# Side-chain replacements in a nanobody against a GIY-YIG nuclease family protein

The target, a GIY-YIG nuclease family protein from Eubacteriales: MAKKETNAPMTGQDSTGNEKKSRAGTCPSGFYIYIGPNIKKHIQTGTIYRGTRAHALKQAAEAIKAYPLVKTLIVSGDALPEARLKVKAPGNALYANYMKLKLMGKEGK

The starting nanobody: QLQLVESGGGLVQAGGSMRLSCAASRNIRGYLTGWHRQAPGKQRELVAKILDDGTLIADSVKGRFTISRDNTKNTVYLQMNSLKVEDTAVYYCAAETIFGDYEYWGQGTQVTVSS

Predicted structure:
Amino acid sequence: MAKKETNAPMTGQDSTGNEKKSRAGTCPSGFYIYIGPNIKKHIQTGTIYRGTRAHALKQAAEAIKAYPLVKTLIVSGDALPEARLKVKAPGNALYANYMKLKLMGKEGK
Amino acid sequence: QLQLVESGGGLVQAGGSMRLSCAASRNIRGYLTGWHRQAPGKQRELVAKILDDGTLIADSVKGRFTISRDNTKNTVYLQMNSLKVEDTAVYYCAAETIFGDYEYWGQGTQVTVSS
């Protein structure tokens, strides 16, 4: 069975050749993780989703429907070290999305 | 440690306006700050909150209350218009670290709306 891998949020070297579909559906670490703020009754910081990105997004579908920016803060395990730095860096898109979610999420919304 | 001091509360007639202030002991940049209230016999509820990029107002007061911040004075304001008797509560200023788990609360200020 082919290894799961993806660099979905990453733009770096793109050695796609002919393989677009496997990059979207897999990552070497085999998991995705939510690195956004805790949103009561919707999603917890640090929630791990094993498998493909598509599976992770389905598992988080309710939270994403309530708070669309949640999707942007579900990152592959391979991207996690860099994403943790970006989410705390003013001017980065992950930072901006984190702050918007922190403001909006909670209190039953 | 961050200290929060509320002011501006008191007695006001229904339909009136009042502005609450929350003075912070130091720069509140990097904190999610806002207001909660607790009416007698009720649970404390969010009223409004502000982070440098935006605001959130509770549905119960949307259109009547606004929140603003003056970073040069380390102060957050709650403007309350068209006040109703059901707005009577103790109003608390709160500040929360964005990436940590620490919360800071003021002592509260009473707002009483008479009919």

The site is largely helical, centred on target residues Y95, Y98, M99, K102 and L103. The binder's CDR2 lies against target M99 and L103, CDR1 meets K102, and CDR3 reaches from K102 across to K88. Numbering is sequential along each chain and follows no antibody scheme. All structures and binding effects described here are computed, not measured.

## CDR2 and CDR3 along the target helix

The first mutant carries L51→Q, replacing a CDR2 leucine that rests against target M99. For L51→Q, predicted binding to the target is lower, and leucine stays. No reliable bound arrangement emerges, but a polar amide is probably a poor partner for the greasy methionine.

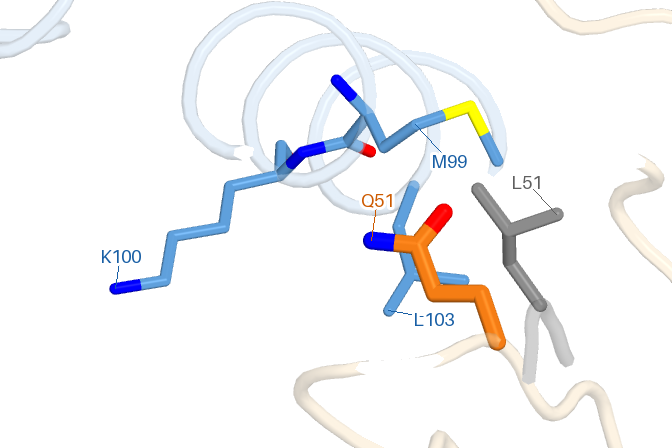
L51→Q beside target M99, K100 and L103, with the old side chain gray, the new one orange and target residues blue. Dashes in these pictures mark polar contacts in a single prediction; the text counts only contacts that most of the models share.

In CDR3, T97→D replaces a threonine that only grazes target K102. Modelled binding is preserved, and the replacement is not kept. Aspartate makes the same glancing contact, forming no salt bridge despite its charge.

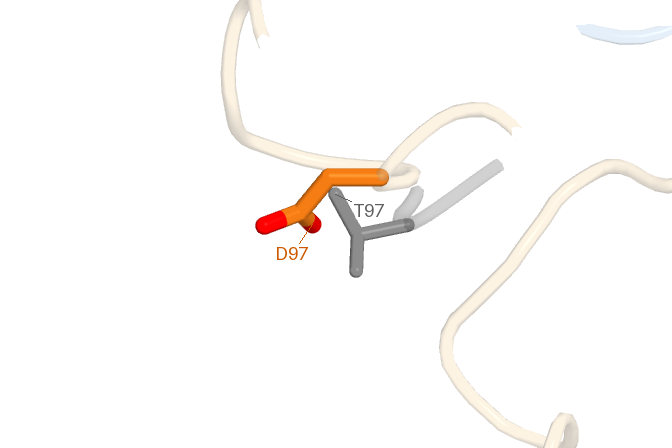
T97→D, with no target residue near enough to draw.

F99→D replaces a CDR3 ring that lies against target K88, Y95, Y98 and M99. Against the running best, this variant is predicted to bind more weakly and is dropped. Its placement is uncertain; a small, charged group presumably cannot cover the nonpolar surface that the ring does.

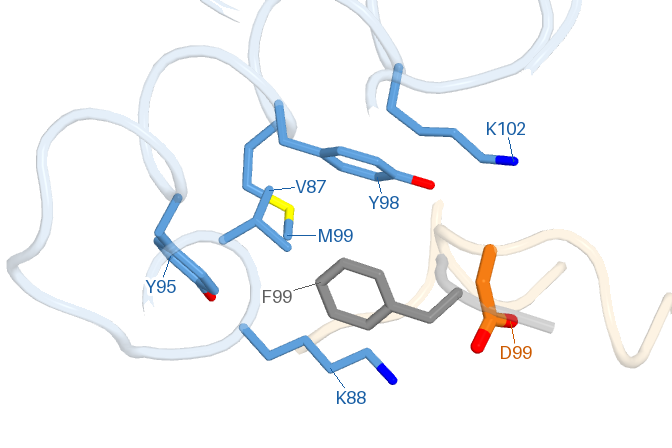
F99→D laid onto the earlier pose, among target V87, K88, Y95, Y98, M99 and K102.

G54→M adds a side chain in CDR2, where glycine scarcely reaches target L103. Computed binding after G54→M is far better, and this mutant becomes the running best. The methionine settles on target M99 and K100, probably burying surface that glycine leaves open. CDR3 contacts change too: the backbones of binder I98 and G100 gain hydrogen bonds to target K102, binder D101 gains one to target N38, and binder F99 leaves target Y95.

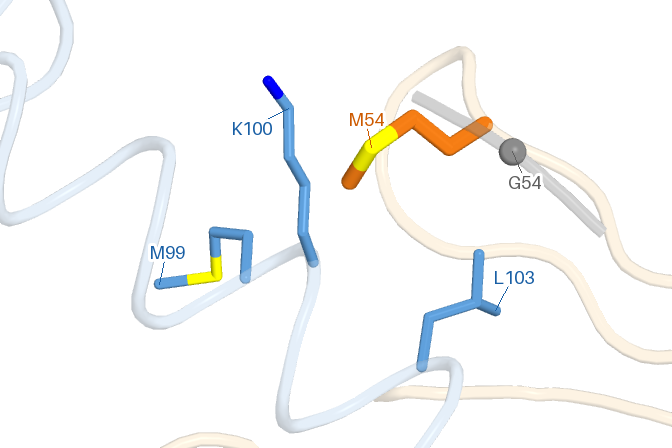
G54→M beside target M99, K100 and L103.

Nearby, D52→W replaces an aspartate at the fringe of target Y95 and M99. With tryptophan in the binder, predicted affinity falls, so aspartate stays. The indole only brushes target Y95, while binder M54 loses contact with target K100. The bulky ring seems to disturb its neighbour while adding little itself.

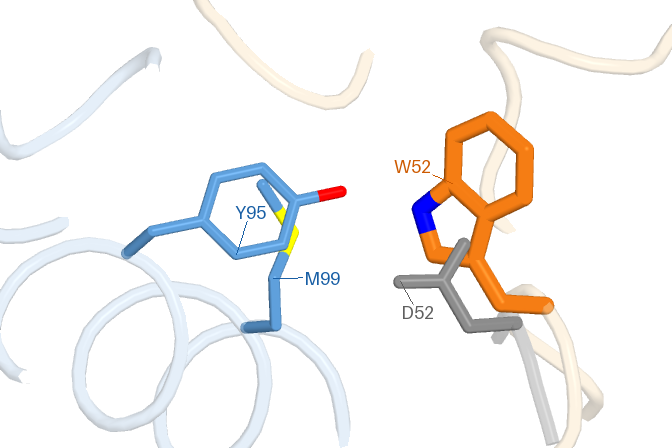
D52→W beside target Y95 and M99.

F99→S returns to the CDR3 ring, now seated on target K88, Y98 and M99. For F99→S, modelled binding is far lower, and phenylalanine is retained. The complex cannot be modelled with confidence. Since neutral serine fares poorly as well as aspartate, loss of the ring is the likely common cause.

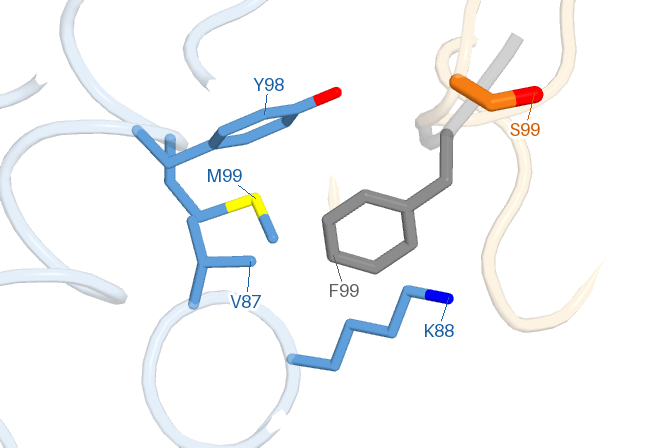
F99→S beside target V87, K88, Y98 and M99.

I98→V shortens a CDR3 residue that lies against target Y98 and M99 and hydrogen-bonds through its backbone to target Y98 and K102. Predicted binding is enhanced, and valine joins M54 in the running best. It keeps all the same partners, so the contacts do not explain the gain.

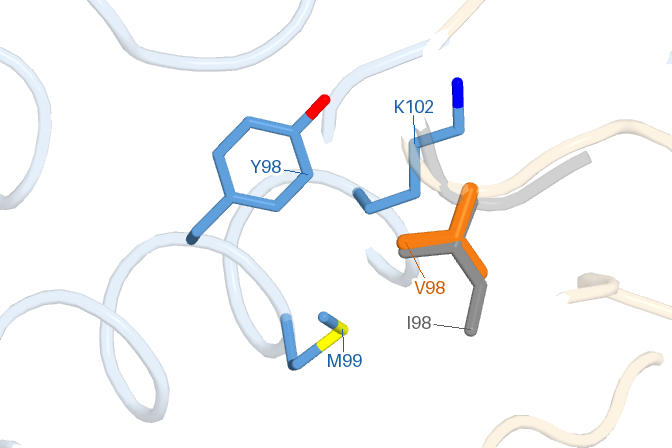
Binder I98→V beside target Y98, M99 and K102.

## CDR1 and CDR2 around target M99, K102 and L103

L32→F enlarges the CDR1 leucine that leans on target K102. This variant is expected to bind far more weakly than the running best and is discarded. It has no dependable pose; the rigid ring may be too large for the space beside the lysine.

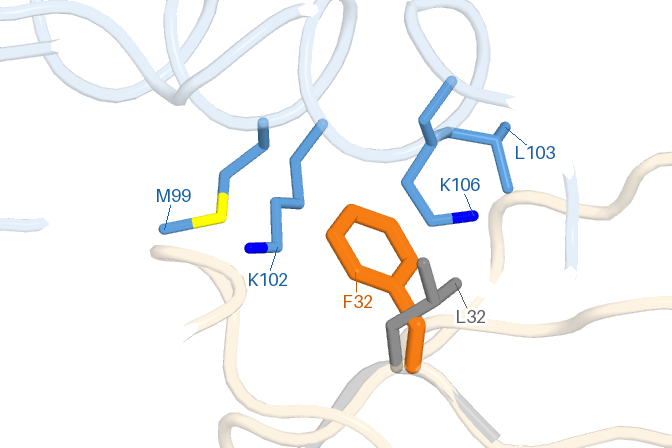
L32→F laid onto the earlier pose, near target M99, K102, L103 and K106.

L56→I moves the branch point of a CDR2 side chain resting on target L103. Computed binding after L56→I is on par with that of the running best, which keeps leucine. Isoleucine reaches target L103 and M104, and binder L51 also meets L103. Either aliphatic shape apparently serves, and the added contacts bring no clear benefit.

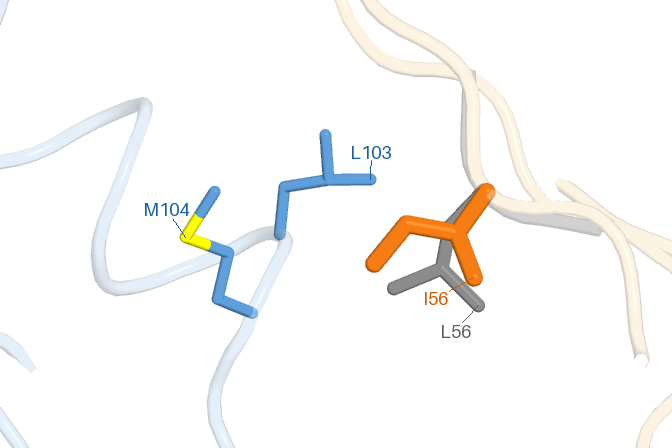
L56→I beside target L103 and M104.

L51→N replaces the leucine that now touches both target M99 and K102. With asparagine in the binder, predicted affinity falls sharply, and leucine again stays. No trustworthy pose is found. Together with the glutamine mutant, this suggests that the position needs nonpolar bulk.

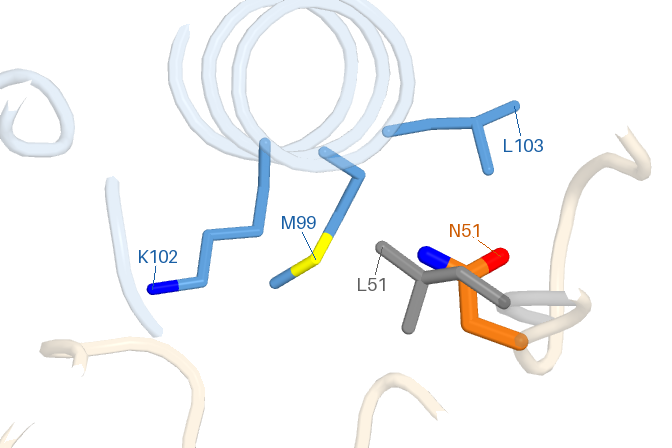
L51→N laid onto the earlier pose, near target M99, K102 and L103.

D52→V removes a carboxylate that, in the running best, hydrogen-bonds to target Y95. For D52→V, modelled binding is steady, and the replacement is not adopted. Valine skims target Y95 and M99, while binder L51 gains contact with target L103. The hydrogen bond is either worth little or offset by that packing.

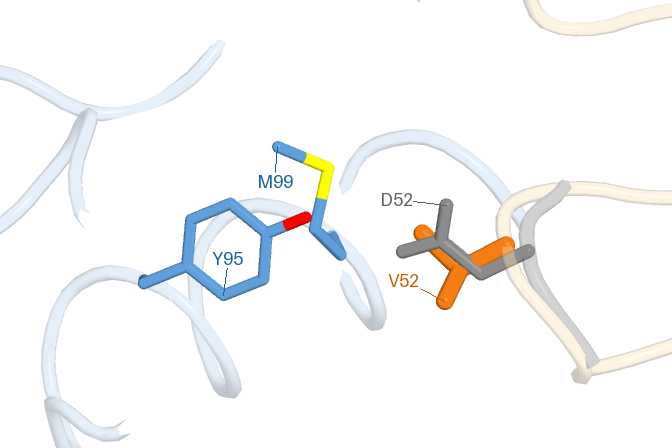
D52→V beside target Y95 and M99.

T55→Y puts a ring where a CDR2 threonine lightly touches target L103. Predicted binding is preserved, and threonine remains. Tyrosine engages the target no further, which suggests that its extra bulk lies outside the interface.

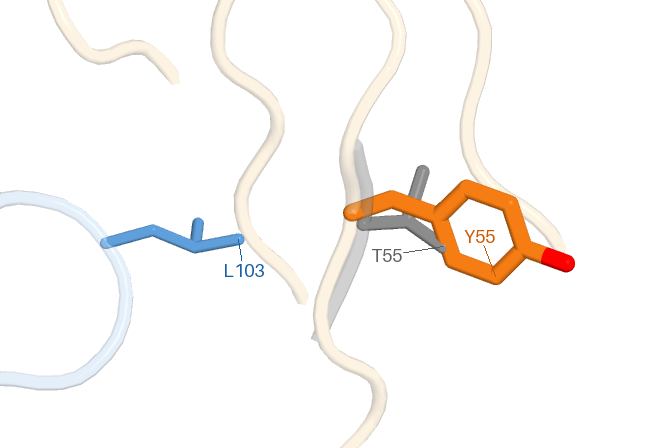
T55→Y beside target L103.

## The loops facing target Y95, Y98 and K102

T97→E alters a CDR3 residue whose backbone now hydrogen-bonds to target K102. The variant is predicted to bind more tightly than the running best and takes its place. Glutamate keeps the backbone bond and adds no contact. Longer-range attraction to this lysine-rich site is possible, but charge alone cannot be the explanation, since aspartate gives no gain in the earlier mutant.

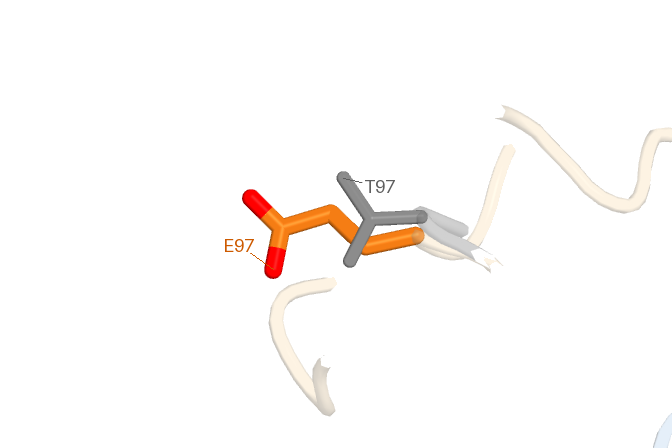
T97→E, with no target residue near enough to draw.

G100→L replaces a CDR3 glycine whose backbone also bonds to target K102. Computed binding after G100→L is worse than that of the running best, so glycine stays. Leucine loses the bond and only grazes the lysine, although binder D101 gains a salt bridge to it. Glycine probably permits a loop shape that leucine resists.

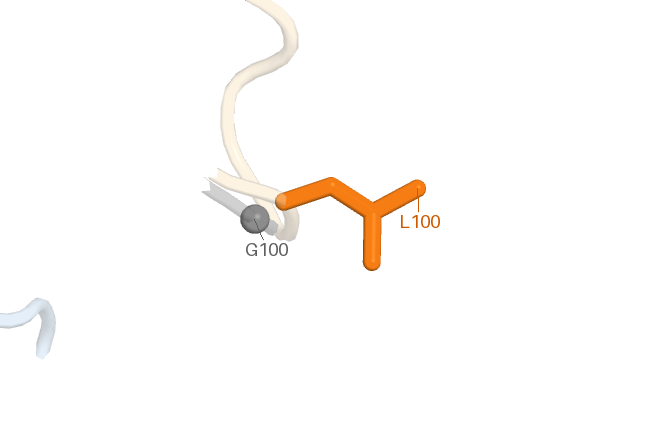
G100→L, with no target residue close enough to show.

D52→E lengthens the CDR2 acid that bonds to target Y95. With glutamate in the binder, predicted affinity holds, and the running best is unchanged. Glutamate keeps the bond and lies against the tyrosine, while binder E96 gains a salt bridge to target K109. These additions may be too exposed to water to count for much.

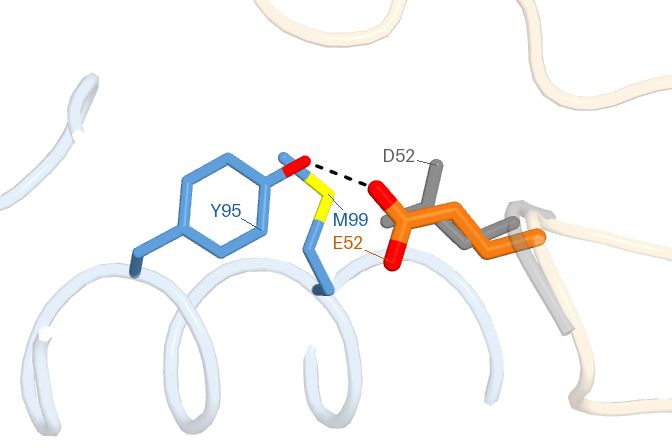
D52→E beside target Y95 and M99.

E97→D shortens the CDR3 glutamate, whose backbone bonds to target K102, while conserving its charge. For E97→D, modelled binding is far lower, and glutamate is retained. The backbone bond disappears, binder V98 shifts its packing from target Y98 to K102, and binder D101 loses target N38. In this background, the shorter acid seems to unsettle the loop.

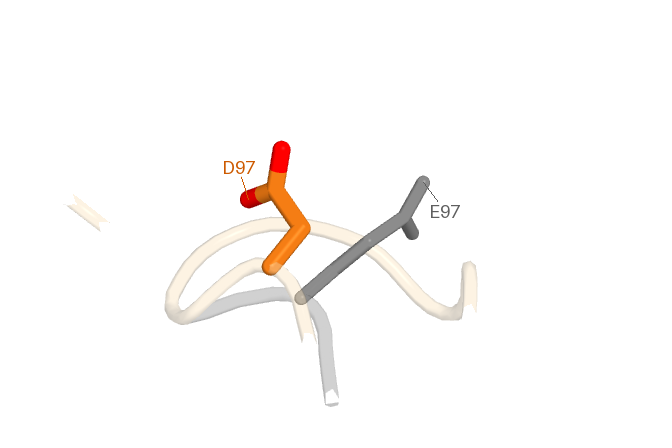
E97→D, with no target residue within drawing range.

V98→Y enlarges the binder valine that rests on target Y98 and M99 and makes backbone bonds to target Y98 and K102. Predicted binding is preserved, and valine stays. The new tyrosine keeps those bonds but packs only against target M99, while binder F99 regains target Y95. The backbone bonds may matter more here than side-chain size.

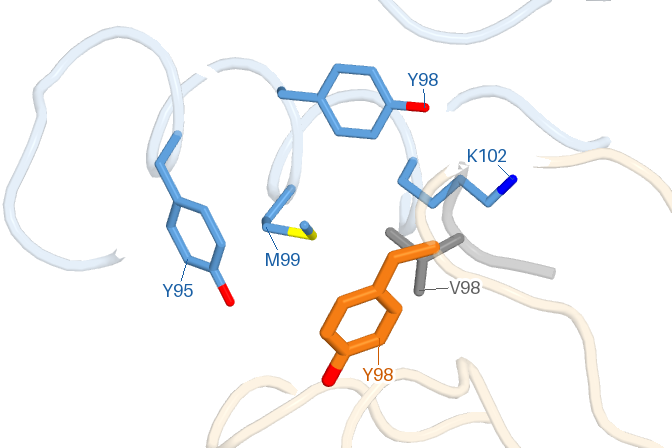
Binder V98→Y beside target Y95, Y98, M99 and K102.

## The whole interface

The best design overall carries G54→M + T97→E + I98→V. It is predicted to bind far better than the starting nanobody, and its interface is modelled with confidence.

Its sequence: QLQLVESGGGLVQAGGSMRLSCAASRNIRGYLTGWHRQAPGKQRELVAKILDDMTLIADSVKGRFTISRDNTKNTVYLQMNSLKVEDTAVYYCAAEEVFGDYEYWGQGTQVTVSS

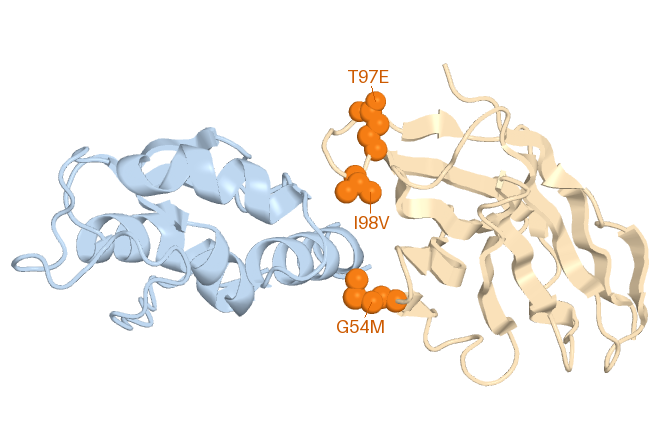
The final complex, with the target pale blue, the binder pale orange and side chains that differ from the start as orange spheres.

The predictions favor a nonpolar cover over target Y98, M99, L103 and the hydrocarbon stems of the nearby lysines. On the binder, that means leucine at 32 and 51, methionine at 54, leucine or isoleucine at 56, and phenylalanine at 99. At binder position 98, valine and tyrosine do about equally well, and valine outranks isoleucine.

They also favor a CDR3 that holds target K102 through a salt bridge from E96 and backbone hydrogen bonds from positions 97, 98 and 100, with glutamate at 97 and glycine at 100. Around this core, binder K49 bonds to the backbone of target L103, binder D101 to target N38, and binder E103 pairs with target K106, although no mutant tests these three residues or E96.

Binder position 55 tolerates tyrosine, and 52 accepts valine or glutamate. The replacements to avoid, by these predictions, are polar side chains at 51 or 99, phenylalanine at 32, tryptophan at 52, leucine at 100, and aspartate in place of glutamate at 97.